Student: The target is a Suppressor of fused-like domain-containing protein from Enterococcus.

Target sequence: MQKETSPEEFVGANSLLLDCEKDPDVWQGLLSQAEPYVPQENQPLSFVLPVPEQNVSMIFYQDTHYYYPKQTFTTLKIYEKAHNFLDYSVLTKVLRRFNCFGHYRMPMVSFTSVLFPLGKPNHTAWINPFEILELKEEGPFTWIYFCNGPAIKVPLTSQTIRNYTENALVILATVARDHFSTGMIGPVSPLSVLGIPDTPFARSLSQRPKLQKFPLPLRLLKEAYEKELALQTILRFGYQSGLEHWNHQTFYDLFDQ

Starting minibinder: SKFKVPNLPRDQTVILAKIIEMVAEFALKVNGEEDPFIEVLMNILEKYRGFGGEDIEEILELSRQYLASSDSERRREILNEILDIVR

Modelled complex:
């Protein structure tokens, strides 16, 4: 059962309101209270923010926030490894081959969790869509309100954020379907696979067509990912062993015919 | 899958089996440049020997026999034996 609280009540009680590009005193306060980042095993990551004009990321969990002296995607590789996410570059390469997931704003995905970027991977916020309570537009900006109290203001429309979320959720659902299904017939829809919380944000997505029907046959994404990961592993060890003349395209051409 | 590495997580075992399969299939399809890839396969398998099981050791032994043989029919037979382990 997910908490259903109006944004005004949540903001007024226990919230951080952060304009990601403009509140230098707030950023200084956040940094002074942050611990060095160590991945957490038993609480969800809510979002990761780049600190303006610094080579530092802030990582927000449900109760605590951390810092790391790297840009956001680089910082998230620590999280990726600690939580057994699929390899981002492998998954992204595979997803781009299918004409149903787009080419930009590719998410980090595990079998159960997803983070999506709002822009270029190392220079943007990364968002856990399951932690979003509600979106509120304010002129050309949108406030993203999180279930645990914080809100961040971003220079994107709410429709753009919903589109990025939809794509991330379709990808997560497809990955989860292919990993957890044991029979010849899988779940009928992405929404039936996802444990989406009962929030105003989640309800705003429930009727979207892409969340009603999987874009790929059962196990096709999993098989493509595994093949690409295996190929990149072979090539990496070959390069380390002096096979500099073998490249990804040559090897890939031999197996993709 | 019949390929087993007892102390390796299942998702990683699947990837390792795919690596072995791709190298063996590559060697069956091409003429002349597969020895370096068989050597690379052996280097990859060395990383995983610590996770236990007889299948890695059997594939390593077959790979050694492959590299030691100059007979193309014997080499093809060895590659099919490797494939039988991982498929």
């Amino acid at each position: 059962m997910q908490k259903e609280t109006s944004p005004e009540e949540f903001v007024g009680a226990n919230s951080l309101l952060l304009d990601c590009e403009k509140d230098p005193d707030v950023w200084q306060g956040l940094l002074s209270q942050a611990e060095p980042y160590v991945p957490q095993e038993n609480q969800p990551l809510s979002f990761v923010l780049p600190v303006p004009e610094q080579n530092v990321s802030m990582i927000f969990y449900q109760d605590t926030h951390y810092y790391y002296p790297k840009q956001t995607f680089t910082t998230l590789k620590i999280y990726e490894k600690a939580h057994n996410f699929l390899d981002y570059s492998v998954l992204t390469k595979v997803l781009r081959r299918f004409n149903c997931f787009g080419h930009y704003r590719m998410p980090m995905v595990s079998f159960t969790s997803v983070l999506f970027p709002l822009g270029k991977p190392n220079h943007t916020a990364w968002i856990n869509p399951f932690e979003i309570l509600e979106l509120k537009e304010e002129g050309p900006f949108t406030w993203i309100y999180f279930c645990n109290g914080p809100a961040i203001k971003v220079p994107l429309t709410s429709q753009t954020i919903r589109n990025y979320t939809e794509n991330a959720l379709v990808i997560l659902a497809t990955v989860a379907r292919d990993h957890f299904s044991t029979g010849m017939i899988g779940p009928v829809s992405p929404l039936s696979v996802l444990g989406i919380p009962d929030t105003p944000f989640a309800r705003s997505l429930s009727q979207r067509p892409k969340l009603q029907k999987f874009p790929l046959p059962l196990r096709l994404l999993k098989e493509a990912y595994e093949k690409e990961l295996a190929l990149q592993t072979i090539l990496r060890f070959g390069y380390q062993s002096g096979l500099e003349h073998w490249n990804h395209q040559t090897f890939y051409d031999l197996f993709d015919q | 899958s019949k390929f087993k590495v007892p102390n390796l997580p299942r998702d990683q075992t699947v990837i390792l089996a795919k690596i072995i399969e791709m190298v063996a299939e590559f060697a069956l399809k091409v003429n002349g440049e597969e020895d370096p890839f068989i050597e690379v396969l052996m280097n990859i398998l060395e990383k995983y020997r610590g996770f236990g099981g007889e299948d890695i050791e059997e594939i390593l032994e077959l790979s050694r026999q492959y590299l030691a043989s100059s007979d193309s029919e014997r080499r093809r037979e060895i590659l099919n034996e490797i494939l039988d382990i991982v498929r």

All structures and outcomes here are computational predictions about the interface, not measurements.

In the binder, F26 rests against target W246, F251, L254 and F255, and N43 hydrogen-bonds to target S241. Would I regret ordering F26V/N43E?

Tutor: Probably; predicted binding gets far worse, and no reliable complex emerges. Valine may be too small for that hydrophobic cluster, though the new charge at binder position 43 could also be responsible.

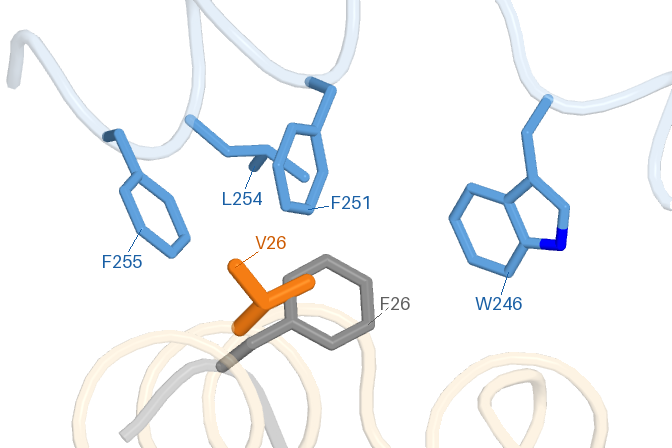
F26V beside target W246, F251, L254 and F255, with the old side chain gray, the new one orange and target residues blue. Only one of the repeated predictions is pictured each time, with dashes for its possible hydrogen bonds; a bond that most other predictions lack is treated as absent in the text.

Student: Binder K18 touches target A230, and binder I44 touches target F237. Does K18M/I44V disrupt association?

Tutor: Yes, modelled association is weaker. M18 lies against target E226 and K227, and V44 still meets F237. Elsewhere, binder I15 and M22 gain contacts, but F26 loses target F255 and F37 loses target F251. Removing a positive charge near E226 or shortening the side chain on F237 might account for the decline.

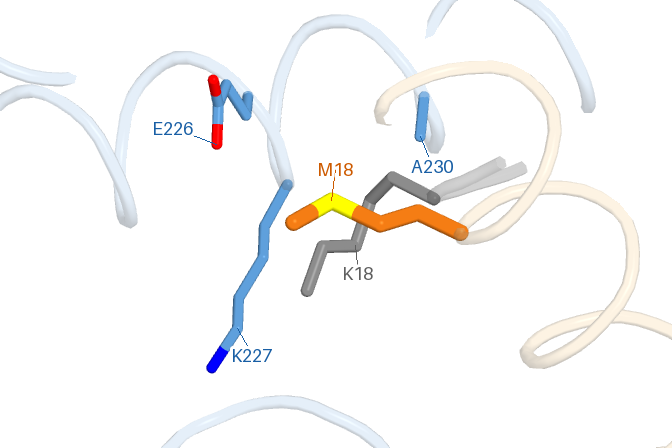
K18M with target E226, K227 and A230.

Student: Next to K18, binder I19 sits against target A230, T233 and I234. Is complex formation favoured or disfavoured by K18Q/I19M?

Tutor: Strongly disfavoured in the prediction, with no dependable placement of the binder. Flexible methionine may fit this helical surface less well than branched isoleucine, but its effect cannot be separated from losing the lysine.

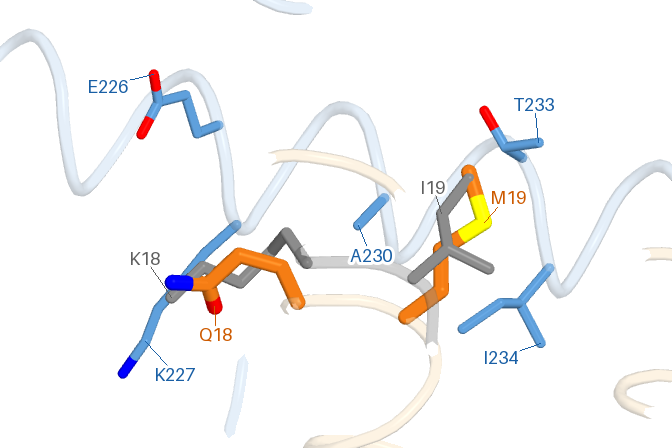
K18Q/I19M with target E226, K227, A230, T233 and I234.

Student: I19F/E25N replaces that same isoleucine, plus binder E25, which only grazes target F255. Does it make the binder stickier?

Tutor: No, it is predicted to be far less sticky, and its bound position is uncertain. I19 is much more involved than E25, so crowding by the phenylalanine ring is a plausible, unproven cause.

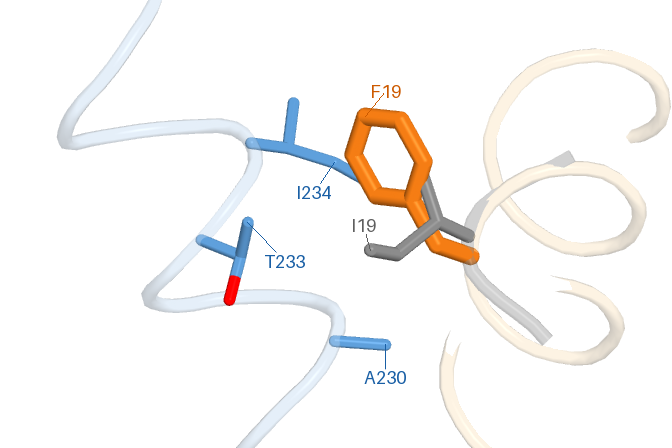
I19F overlaid on the earlier design's pose, with target A230, T233 and I234.

Student: Binder E33, in a loop, touches target W246. Is binding preserved when it changes along with the peripheral E25, in E25K/E33M?

Tutor: Yes, computed binding is essentially preserved. Neither new side chain keeps a steady hold on the target, suggesting that these glutamates contribute little here. The starting design remains the current lead.

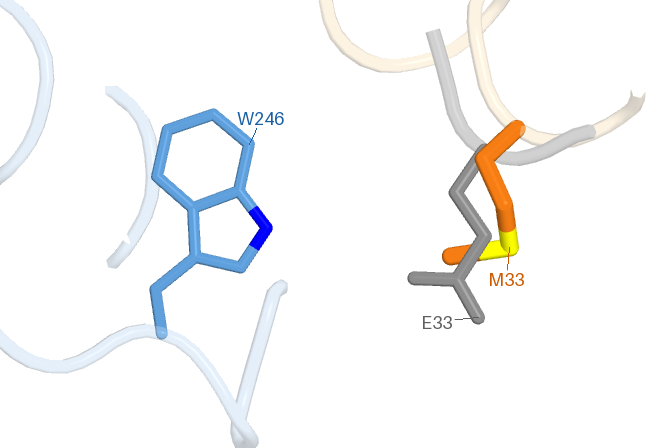
E33M with target W246.

Student: Back to binder F26 in the aromatic cluster and N43 at target S241: is F26Y/N43E an order I'd regret?

Tutor: Probably; expected binding is far worse. The binder docks differently, with Y26 on target K227 and A230, and E43 on target L254. The cluster may not accommodate a hydroxyl, but both F26 variants also carry N43E, which could explain both results.

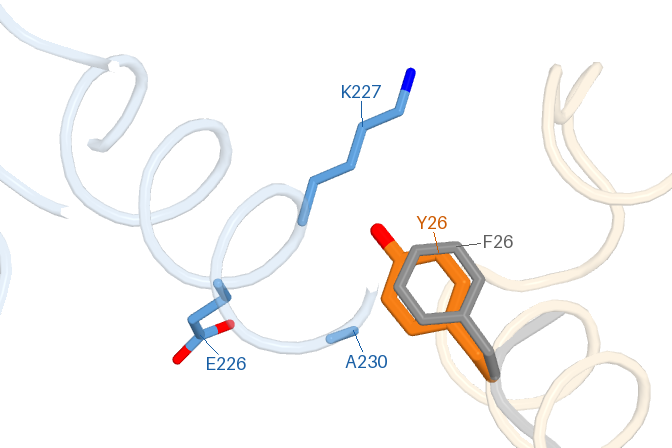
F26Y with target E226, K227 and A230, the old binder overlaid on the new pose.

Student: Binder M22 spans target K227 and F255, while K18 meets target A230. Does K18R/M22G disrupt association?

Tutor: Yes, severely, according to the prediction, which settles on no trustworthy arrangement. Glycine removes a hydrophobic side chain and tends to destabilize helices, making it the likelier cause.

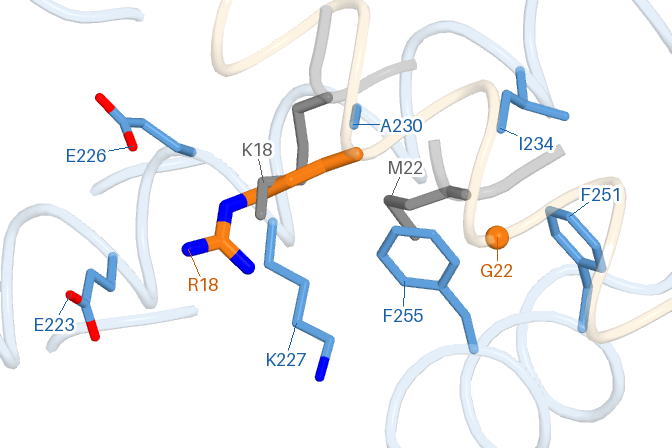
K18R/M22G with target E223, E226, K227, A230, I234, F251 and F255.

Student: M22W/N43Y puts rings in place of that bridging methionine and the asparagine bonded to target S241. Is complex formation favoured?

Tutor: It is predicted to be heavily disfavoured. The complex is too uncertain to read contacts from, though either ring could be too bulky for its site.

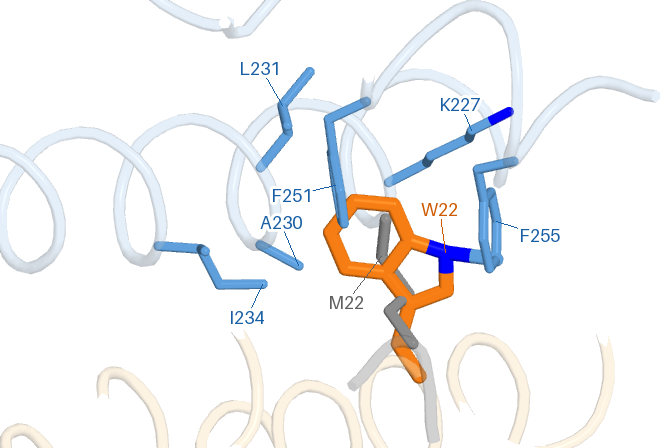
M22W with target K227, A230, L231, I234, F251 and F255.

Student: On the binder's second helix, F37 leans on target W246 and F251; on its first, K18 touches target A230. Does K18R/F37A make it stickier?

Tutor: Yes, it is modelled as stickier and becomes the current lead. R18 lies along target E226 and K227, forming a salt bridge with E226, while A37 retains only W246. Binder I15 gains target A230 and M22 gains A230 and I234, although F26 loses target F255. Charge pairing may help, or the smaller alanine may let the helices settle more snugly; neither substitution is tested alone.

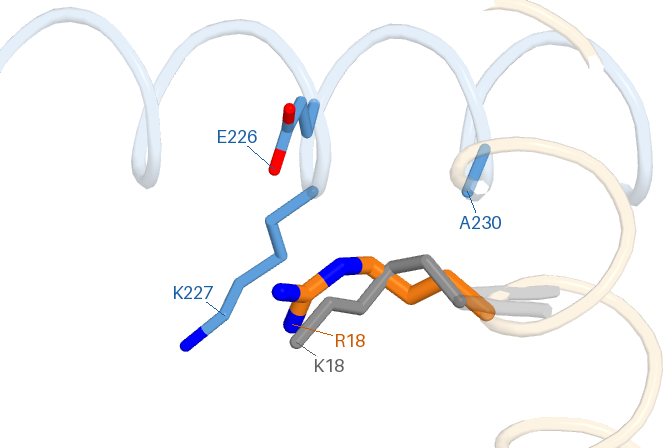
K18R with target E226, K227 and A230.

Student: In this lead, binder E33 hydrogen-bonds to target H245 and W246, and binder P36 touches target L243. Is binding preserved with E33W/P36Y?

Tutor: No, predicted binding falls sharply, without a credible docking. Tryptophan cannot accept hydrogen bonds as glutamate does, and proline may help shape the start of the second helix. Two large rings might also crowd the target's loop.

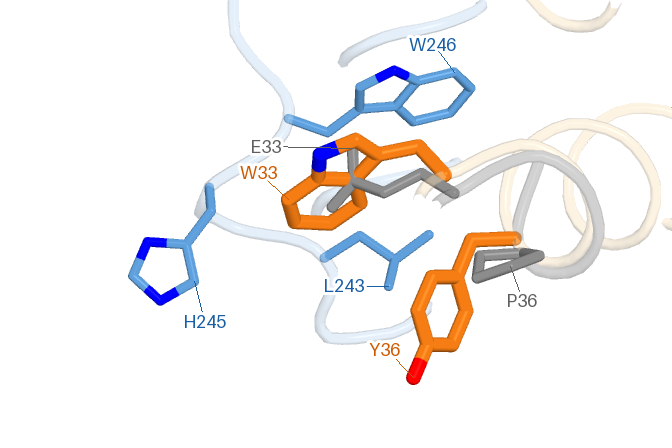
E33W/P36Y with target L243, H245 and W246.

Student: Binder I15 nestles against target E226, L229 and A230, and binder A37 against target W246. Would I regret ordering I15F/A37M?

Tutor: Probably; computed binding is far worse, and the binder's placement is unresolved. Both substitutions add bulk, so either could hold the helices away from the target.

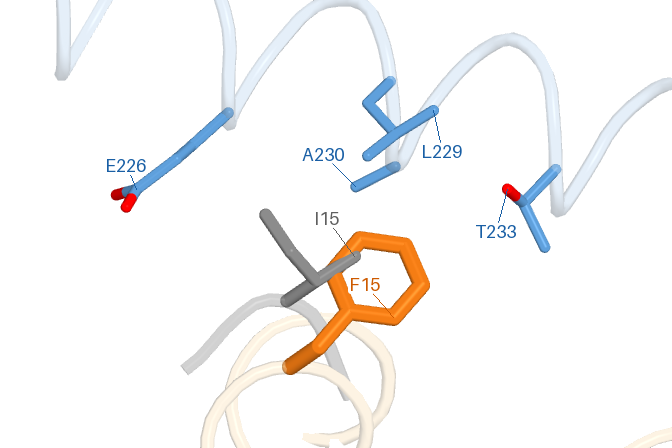
I15F with target E226, L229, A230 and T233.

Student: Binder V14 just brushes target E226, whereas I19 is seated on target A230, T233 and I234. Does V14Q/I19Y disrupt association?

Tutor: Yes, modelled association suffers greatly, leaving no convincing complex. Methionine, phenylalanine and tyrosine at position 19 all appear in much poorer variants. That suggests a site shaped for isoleucine, although each comes with another substitution.

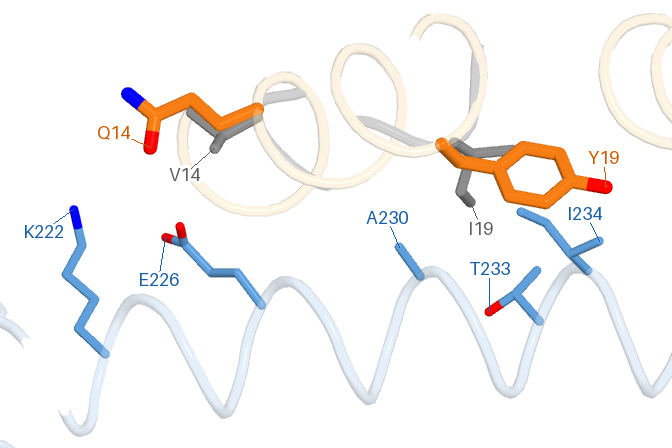
V14Q/I19Y overlaid on the earlier design's pose, with target K222, E226, A230, T233 and I234.

Student: Binder D11 hardly reaches target F111, and binder N43 now rests on target F237. Does D11P/N43S favour or disfavour complex formation?

Tutor: Neither; the prediction is about the same, so the current lead stays. P11 makes no consistent contact, and S43 still touches F237. The salt bridge from binder R18 to target E226 disappears, hinting that it is not essential.

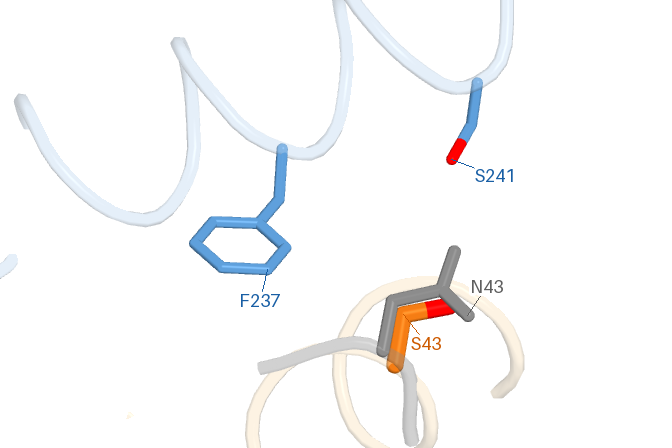
N43S with target F237 and S241.

Student: The current lead has that salt bridge, with R18 also touching target K227, and I15 on target E226, L229 and A230. Is binding preserved in I15V/R18Y?

Tutor: Preserved and improved, as modelled, making this the current lead. V15 keeps the same partners, Y18 lies against E226 and K227 without a salt bridge, and binder V14 now presses on E226. The ring may cover the carbon stretches of those charged side chains, while valine may allow a closer approach. The credit belongs to the pair.

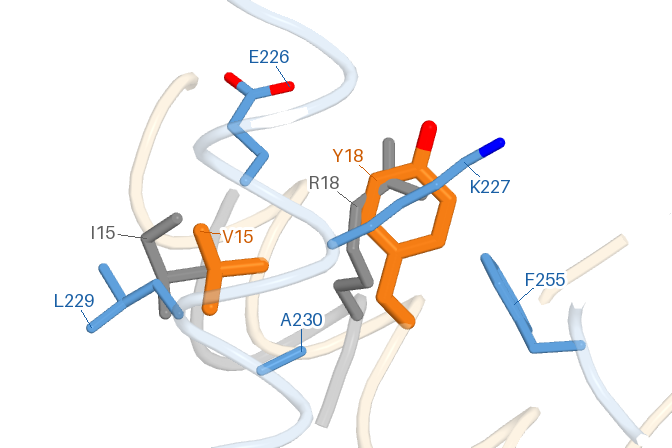
I15V/R18Y with target E226, K227, L229, A230 and F255.

Student: Which variant ranks highest overall?

Tutor: That one, with predicted binding far better than the starting design's. Relative to the start, it carries I15V/K18Y/F37A.

Its sequence: SKFKVPNLPRDQTVVLAYIIEMVAEFALKVNGEEDPAIEVLMNILEKYRGFGGEDIEEILELSRQYLASSDSERRREILNEILDIVR

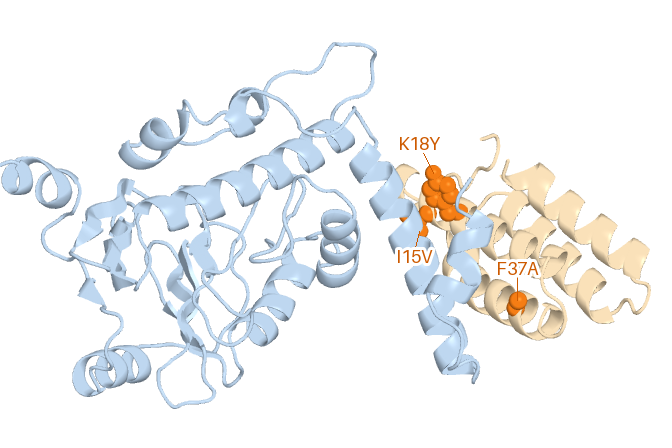
The final complex, with the target pale blue, the binder pale orange and side chains that differ from the start as orange spheres.

Student: What does this target want from a binder?

Tutor: The predictions favour a closely fitted, mostly hydrophobic face across two helices. On the binder's first helix, branched V15, I19 and V23 cover the target helix from E226 to I234, with Y18 along E226 and K227. Flexible M22 reaches from that helix to target F255, and aromatic F26 sits among target W246, T250, F251 and L254.

In the binder's loop, E33 hydrogen-bonds to target H245 and W246, though it appears replaceable in the starting design. On the second helix, compact P36 and A37 meet target L243 and W246 respectively, while V40, N43, I44 and K47 surround target F237.

The predictions argue against extra bulk at binder positions 15, 19 and 36, glycine or tryptophan at 22, replacing F26, and glutamate or tyrosine at 43. Each warning rests on paired substitutions, but together they suggest that fit matters more here than side-chain size or any single salt bridge.